# Design review: a nanobody against an Lrp/AsnC ligand binding domain

The target was an Lrp/AsnC ligand binding domain-containing protein from Rhodobacterales, possibly a single domain of it.

Target sequence: MSTCVFIQIRCKPGSTYKVAEDIALREIHSELYSTSGEFDLLMKLYIPAGEDVGKFINENLLVIADIERSLTTMTFKVF

Starting nanobody: QVKLEESGGGLVQAGGSLRLSCAASGSITRRYAMGWFRQAPGKEREFVADIYLATGTTYYADSVKGRFTIYRDNYKNTVYLQMNSLKPEDTAVYYCNAFNGKYGEYYWGQGTQVTVSS

The two are predicted to dock like this:
């Protein structure tokens, strides 16, 4: 079971900094980076063990209108 | 440093209700979730419910959905767990927790016993 999740976020063209600001104001993330390539942002997230990860993401991230898609990577172990 | 003080546990008949309280002091901020885990004898500590201080969003374990309600005081760092339709299987020590989403860190209260008799 993991409390650490990474989310790659694709934003509507021209909206990346606006989306990043919205995420920052919600204070839901551990770290947030702009990235090159297929996605525009990479977010590190901690969630309490046993909490519904999918519900958290839907209610706190995917409600942001300028997010076009996201890819969630669950983690299993820290080395 | 975050300190947590819970209260409101006790003995209640099945079908009854209790309200747990947890007051937080110290360096708690909007980045925290506050909530409850519980531990029955011989079992692992399990998530019950929490509320995120920045957004007010709430999350519940499936076993308590529709029976338990978590909410906060708008004026202080206190959360409440209203527990309705209690069952013997809800018997456990209930631990208040604060979770710092910035670092993935938990802070724990001392626990309060809830006992549901048939």
């Amino acid at each position: 079971m993991s409390t650490c999740v990474f989310i790659q976020i694709r934003c509507k063209p021209g909206s990346t900094y606006k989306v990043a600001e919205d995420i920052a104001l919600r204070e839901i993330h551990s770290e947030l980076y702009s990235t090159s390539g297929e996605f525009d942002l990479l977010m590190k997230l901690y969630i309490p063990a046993g909490e519904d990860v999918g519900k958290f993401i839907n209610e706190n991230l995917l409600v942001i209108a300028d997010i076009e898609r996201s890819l969630t990577t669950m983690t299993f172990k820290v080395f | 440093q975050v300190k947590l003080e819970e209260s409101g546990g006790g003995l209640v008949q099945a079908g009854g209700s209790l309200r747990l309280s947890c007051a937080a002091s110290g360096s708690i901020t909007r980045r925290y979730a506050m909530g409850w885990f519980r531990q029955a004898p011989g079992k692992e500590r399990e998530f019950v419910a929490d509320i995120y201080l920045a957004t007010g969003t709430t999350y519940y374990a499936d076993s308590v959905k529709g029976r338990f309600t978590i909410y906060r005081d708008n004026y202080k760092n206190t959360v409440y767990l209203q527990m309705n339709s209690l069952k013997p299987e809800d018997t456990a020590v209930y631990y208040c927790n604060a979770f710092n989403g910035k670092y993935g860190e938990y802070y724990w209260g001392q626990g309060t016993q809830v006992t549901v008799s048939s």

The starting site took in the target's E27 to S30, the strand and loop from Y46 to E51, and a helix carrying K55, F56, E59 and N60. Numbering is sequential along each chain and follows no antibody scheme. All structures and effects on binding described here were computed, not measured. Each variant made replacements in the incumbent, the best nanobody so far, and was compared with it.

## 1. M34L, T57I and E105V

Binder T57 in CDR2 grazed target E59 and N60, while M34 and E105 had no steady partners. The variant ranked level with the starting design, which stayed. The new side chains engaged no more than the old ones, though binder Y106 gained a hydrogen bond to the target's M1 backbone.

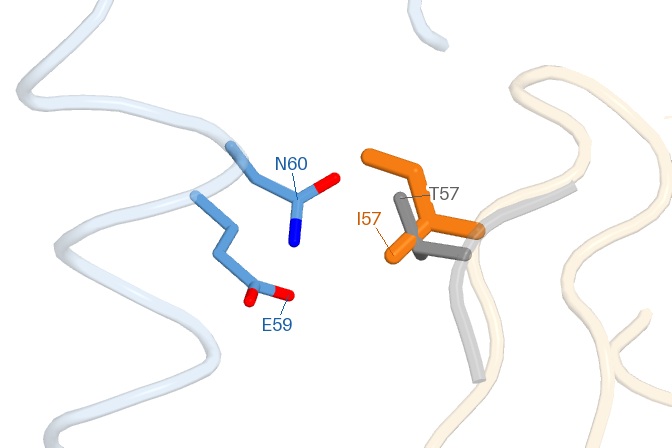
T57I beside target E59 and N60, with the old side chain gray, the new one orange and target residues blue. Dashes in these pictures mark polar contacts in a single prediction; a bond that most other predictions lack is treated as absent in the text.

## 2. Y52F

Binder Y52 in CDR2 hydrogen-bonded to target E51 and packed against E51 and F56. Removing its hydroxyl was predicted to weaken binding. Phenylalanine kept the packing and reached target P48, but that apparently did not repay the lost hydrogen bond.

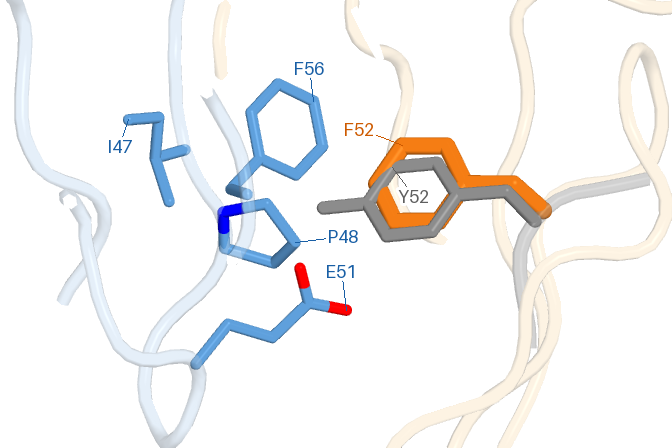
Y52F with target I47, P48, E51 and F56.

## 3. K102R

In CDR3, K102 lay against target S30 and formed hydrogen bonds involving both backbones. Arginine came out behind in the prediction. It kept the bond from its own backbone but lost the other contacts, suggesting that the bulkier tip fitted poorly in this setting.

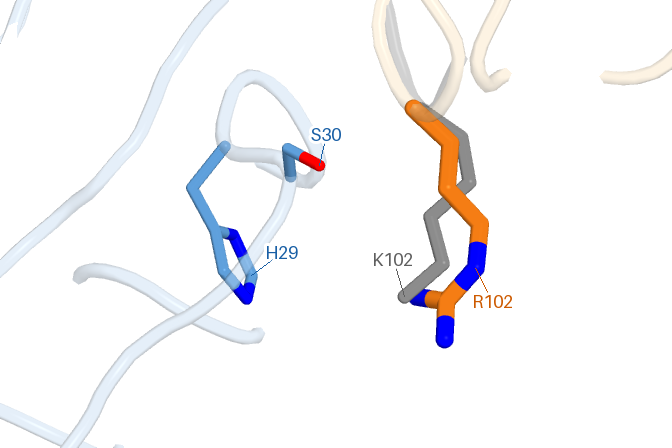
K102R near target H29 and S30.

## 4. Y59R

Binder Y59 in CDR2 rested on target E51, K55 and F56 and hydrogen-bonded to E59 and N60. The replacement brought a large predicted loss. Arginine formed a salt bridge with target E51 but let go of the helix. An ion pair was probably a poor trade for a ring that both covered the helix and bonded to it.

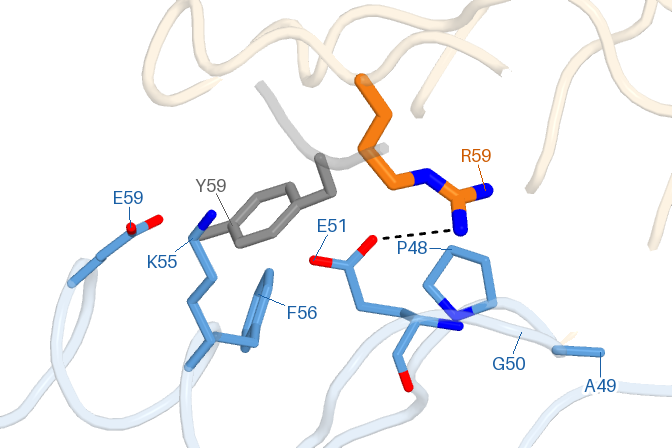
Y59R with target E51, K55, F56 and E59.

## 5. R31F, T57A and F99Y

Binder R31 in CDR1 packed against target E27 and bonded to the H29 backbone. T57 skimmed the target helix, and F99 in CDR3 sat on target Y46, I47 and P48. This variant ranked far worse. The model could not place it reliably, so the responsible replacement remained unknown.

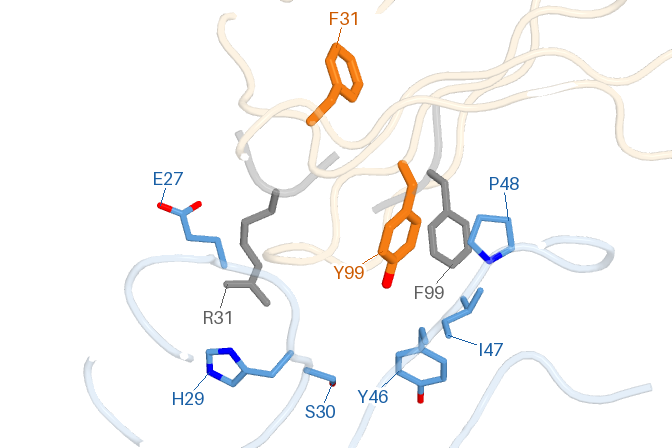
F99Y and R31F laid onto the earlier design's pose, near target E27, H29, Y46 and P48.

## 6. Y52F, K102V and Y106F

Binder Y52 bonded to target E51, K102 held target S30, and Y106 in CDR3 touched target P48 and bonded to the A49 backbone. The combination fell far behind in the prediction, with no dependable binding geometry. Stripping polar groups from all three positions may have been too costly, but their shares could not be separated.

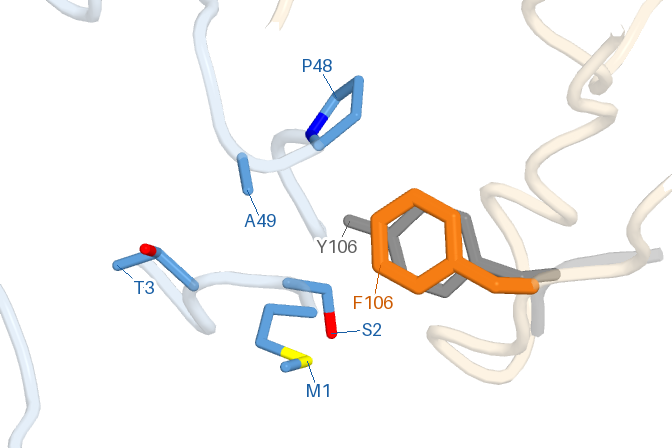
Y106F near target S2, P48 and A49.

## 7. R31T, Y59N and Y103V

Binder R31 engaged target E27 and H29, Y59 covered the target helix, and Y103 brushed target Y46. Predicted binding weakened greatly. T31 had no stable partner, N59 reached only target E51, and V103 stayed peripheral. Binder Y32 took over contacts with target E27 and H29, so losing the helix was plausibly a major cost.

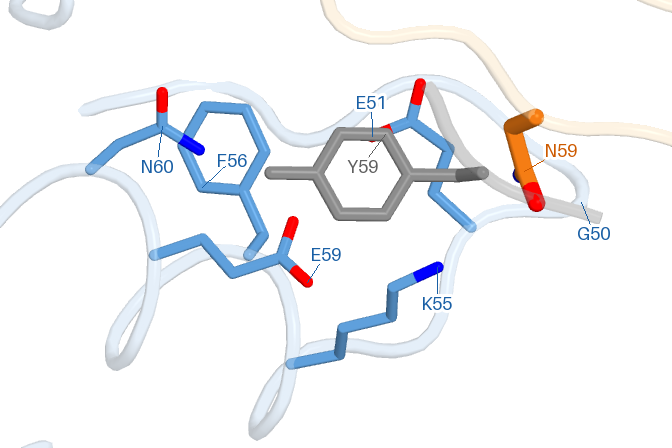
Y59N with target E51, K55, F56, E59 and N60.

## 8. G104D

Binder G104 in CDR3 made only glancing contact with target Y46. The aspartate variant ranked worse. It bonded to target S2 and packed against Y46, but binder F99 lost target I47 and binder F47 lost target E51. Filling the space left by glycine may have shifted the surrounding interface.

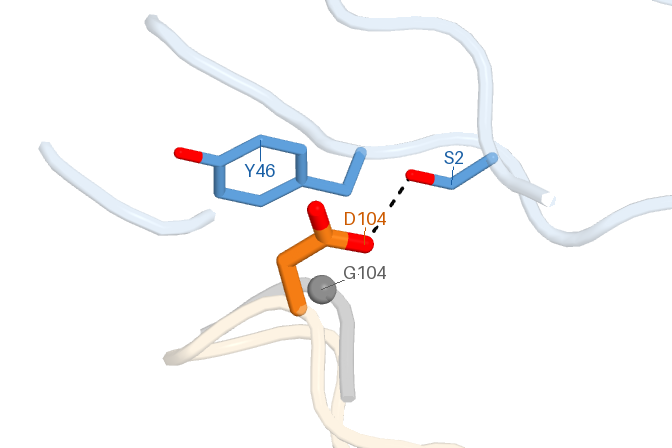
G104D beside target S2 and Y46.

## 9. Y52L, A54S and G101F

Binder Y52 engaged target E51 and F56, A54 lightly touched target R26 and E27, and G101 skirted target H29, S30 and Y46. The variant came out ahead in the prediction and became the incumbent, carrying all three replacements forward.

F101 packed against target I28, P48 and F56, while S54 bonded to the target's R26 backbone. L52 kept target F56 but gave up E51, and binder R31 added contacts with target H29. Covering a nonpolar patch and adding hydrogen bonds plausibly outweighed the lost bond to E51, although no replacement was tested alone.

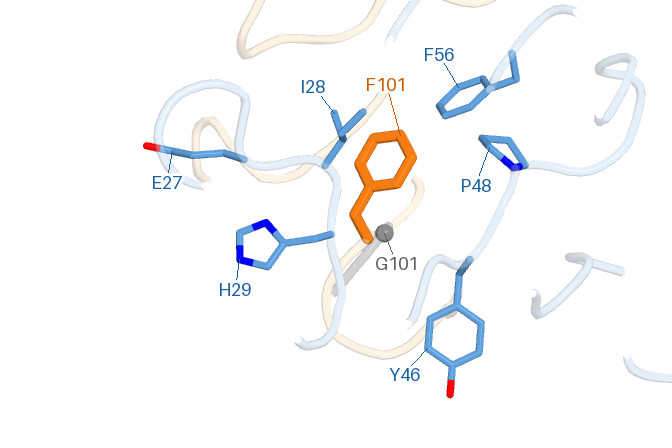
G101F among target I28, H29, Y46, P48 and F56.

## 10. R31Y

Binder R31 now packed against target E27 and H29, bonding to H29 and to the backbone at H29 and S30. Tyrosine produced a predicted loss. It preserved the packing without the hydrogen bonds, which suggested that arginine's polar tip mattered beyond its bulk.

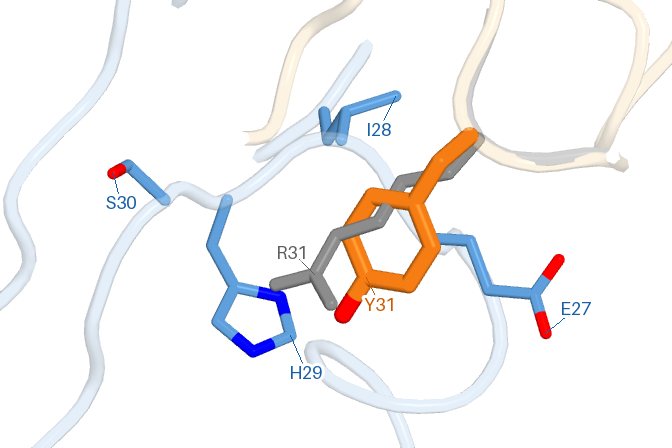
R31Y along target E27, I28, H29 and S30.

## 11. D50Y, Y103R and Y106S

Binder D50 sat near the similarly charged target E51, Y103 grazed target Y46, and Y106 lay on target A49 and bonded to its backbone. Together the replacements ranked far worse. Y50 reached target P48, R103 remained marginal and S106 lost contact. Binder L52 also slipped off target F56, so the larger residue at 50 may have disturbed nearby packing despite removing the charge repulsion.

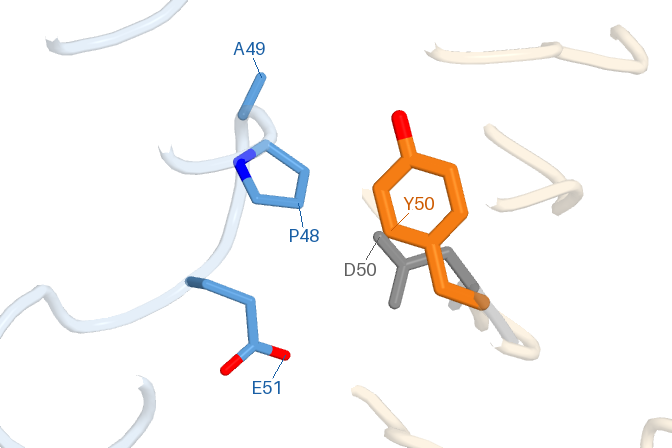
D50Y near target P48, A49 and E51.

## 12. Y59F, F99G and F101L

Binder Y59 packed against target E51 and F56 and bonded to N60. F99 covered target S2 and Y46 to P48, and F101 met target I28, P48 and F56. The predicted loss was large. F59 still packed but made no hydrogen bond, G99 lost contact, and L101 retained only target I28. Shrinking both CDR3 rings probably uncovered much of the nonpolar patch.

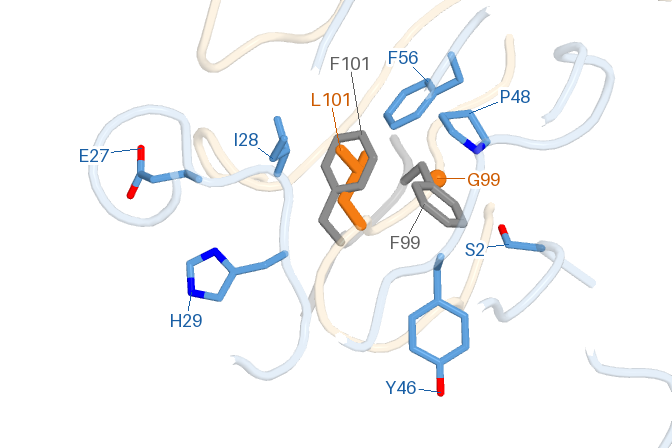
F101L and F99G with target I28, Y46, P48 and F56.

## 13. K102R

Binder K102 still packed against and bonded to target S30. On this incumbent, arginine left predicted binding essentially unchanged and was not adopted. It preserved the hydrogen bonds, added another to target S30 and formed a salt bridge with target E31. The contrast with variant 3 suggested that its fit depended on the surrounding loops.

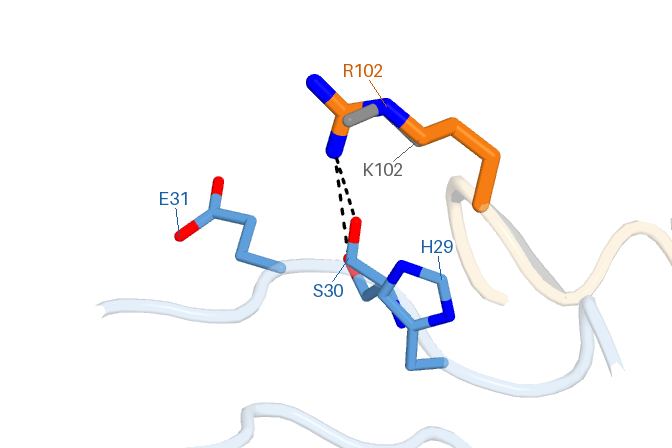
K102R with target H29, S30 and E31.

## 14. R30H, F99I and Y106V

Binder R30 in CDR1 formed a salt bridge with target E27, F99 covered the patch around target Y46, and Y106 held target A49. The variant came out far behind in the prediction. Its placement was too uncertain to read contacts from, though losing both aromatic rings was a plausible cause.

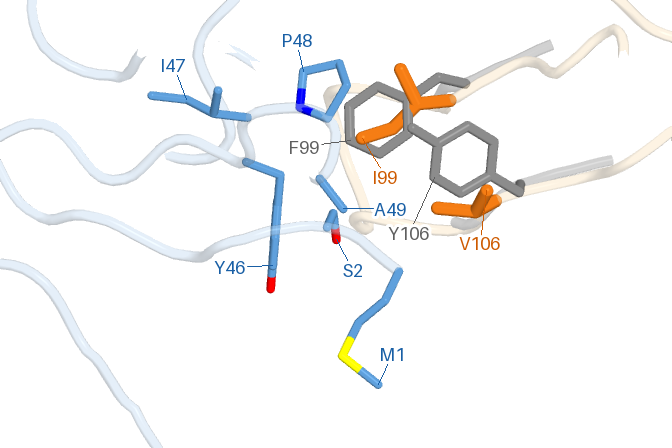
F99I and Y106V near target Y46, I47, P48 and A49.

## 15. R30N

This variant replaced only binder R30, the salt-bridge partner of target E27. It ranked about the same, and the incumbent stayed. Asparagine scarcely reached E27, so the ion pair seemed to contribute little, as is common where water competes for charged groups.

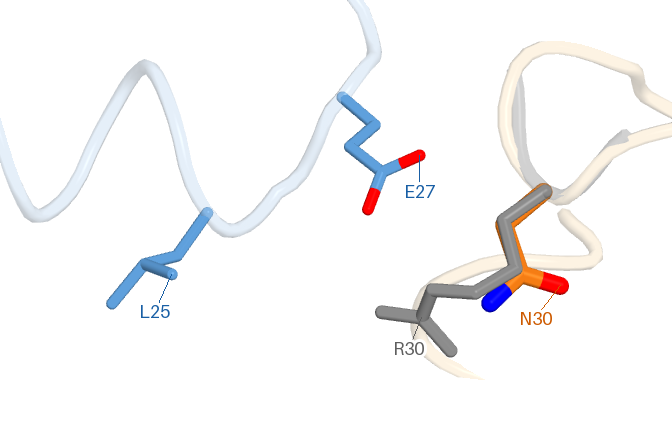
R30N beside target L25 and E27.

## 16. F99V

Binder F99 spanned target S2, Y46, I47 and P48. Valine was predicted to weaken binding greatly. It reached only target P48, and binder R31 lost some of its hold on target H29. Being nonpolar was apparently insufficient, as the position also seemed to need the ring's reach.

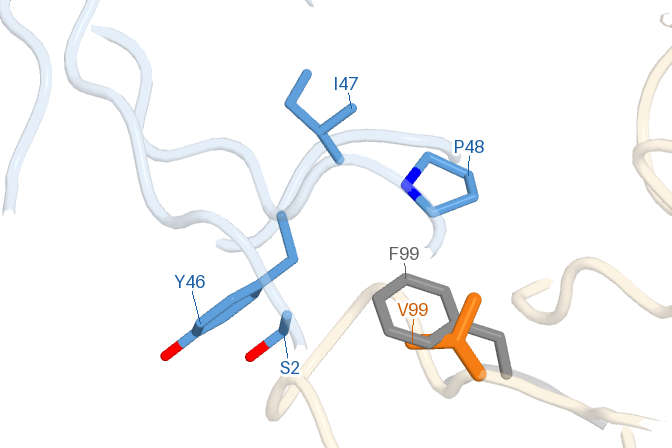
F99V with target S2, Y46, I47 and P48.

## 17. M34L, T57I and Y106D

Binder M34 had no steady partner, T57 grazed target N60, and Y106 held target A49. The prediction showed neither gain nor loss, leaving the incumbent in place. L34 and D106 made no lasting contact, and I57 brushed target E59 and N60. The A49 contacts thus looked dispensable, unless another replacement masked their loss.

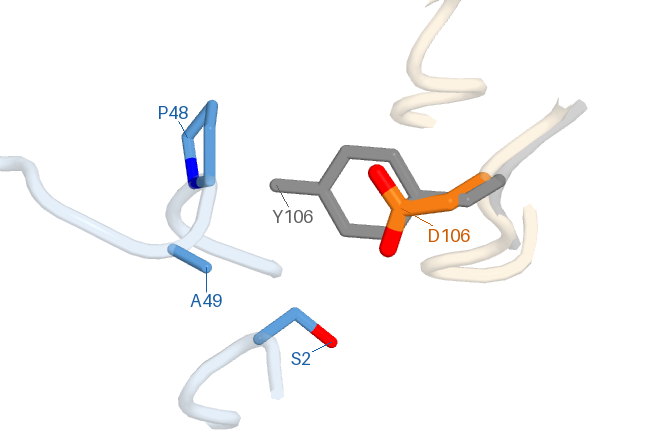
Y106D near target S2, P48 and A49.

## 18. T57I

Binder T57, lightly touching target N60, was replaced alone. The variant ranked better and became the incumbent. Isoleucine only skimmed target E59 and N60, so its own contacts did not explain the predicted gain. Binder Y59 regained its hydrogen bond to target E59, perhaps through a subtle shift in CDR2. The accompanying replacements may have hidden this benefit in variants 1 and 17.

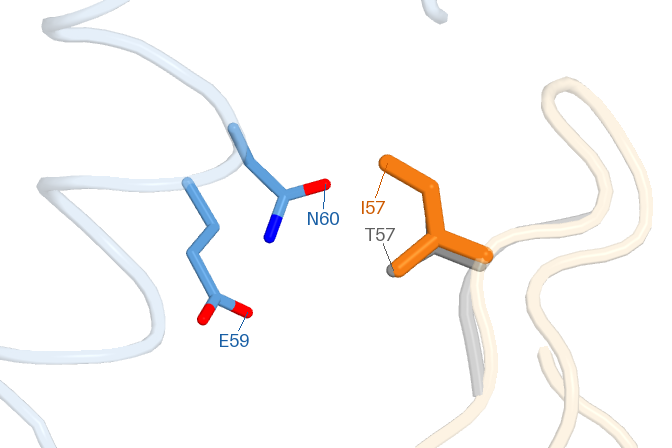
T57I beside target E59 and N60.

## The resulting design

The best design carried Y52L, A54S, T57I and G101F. It ranked far better than the start, with a confidently predicted interface.

Final sequence: QVKLEESGGGLVQAGGSLRLSCAASGSITRRYAMGWFRQAPGKEREFVADILLSTGITYYADSVKGRFTIYRDNYKNTVYLQMNSLKPEDTAVYYCNAFNFKYGEYYWGQGTQVTVSS

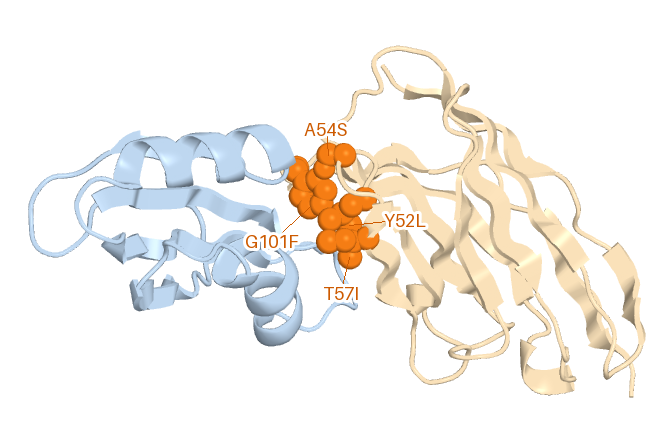
The final complex, with the target pale blue, the binder pale orange and side chains that differ from the start as orange spheres.

## What this target wants from a binder

The predictions favored broad aromatic cover of the target's nonpolar surface, with binder F99 on target Y46, I47 and P48, and binder F101 on target I28, P48 and F56. They also favored tyrosine at binder 59, packing against target F56 and bonding to E59 and N60, and arginine at binder 31, bonding to target H29. Single replacements supported F99, Y59 and R31, whereas F101 earned its place only together with L52 and S54.

Around that core, the predictions preferred isoleucine at binder 57 and a long, basic side chain at 102 against target S30, with lysine the safer choice. Binder 30 tolerated asparagine, and 106 may have some latitude. They argued against shrinking F99, replacing Y59 or R31, and putting aspartate at 104. New salt bridges brought no predicted gain, so the aromatic packing and its neighboring hydrogen bonds are the features to preserve first.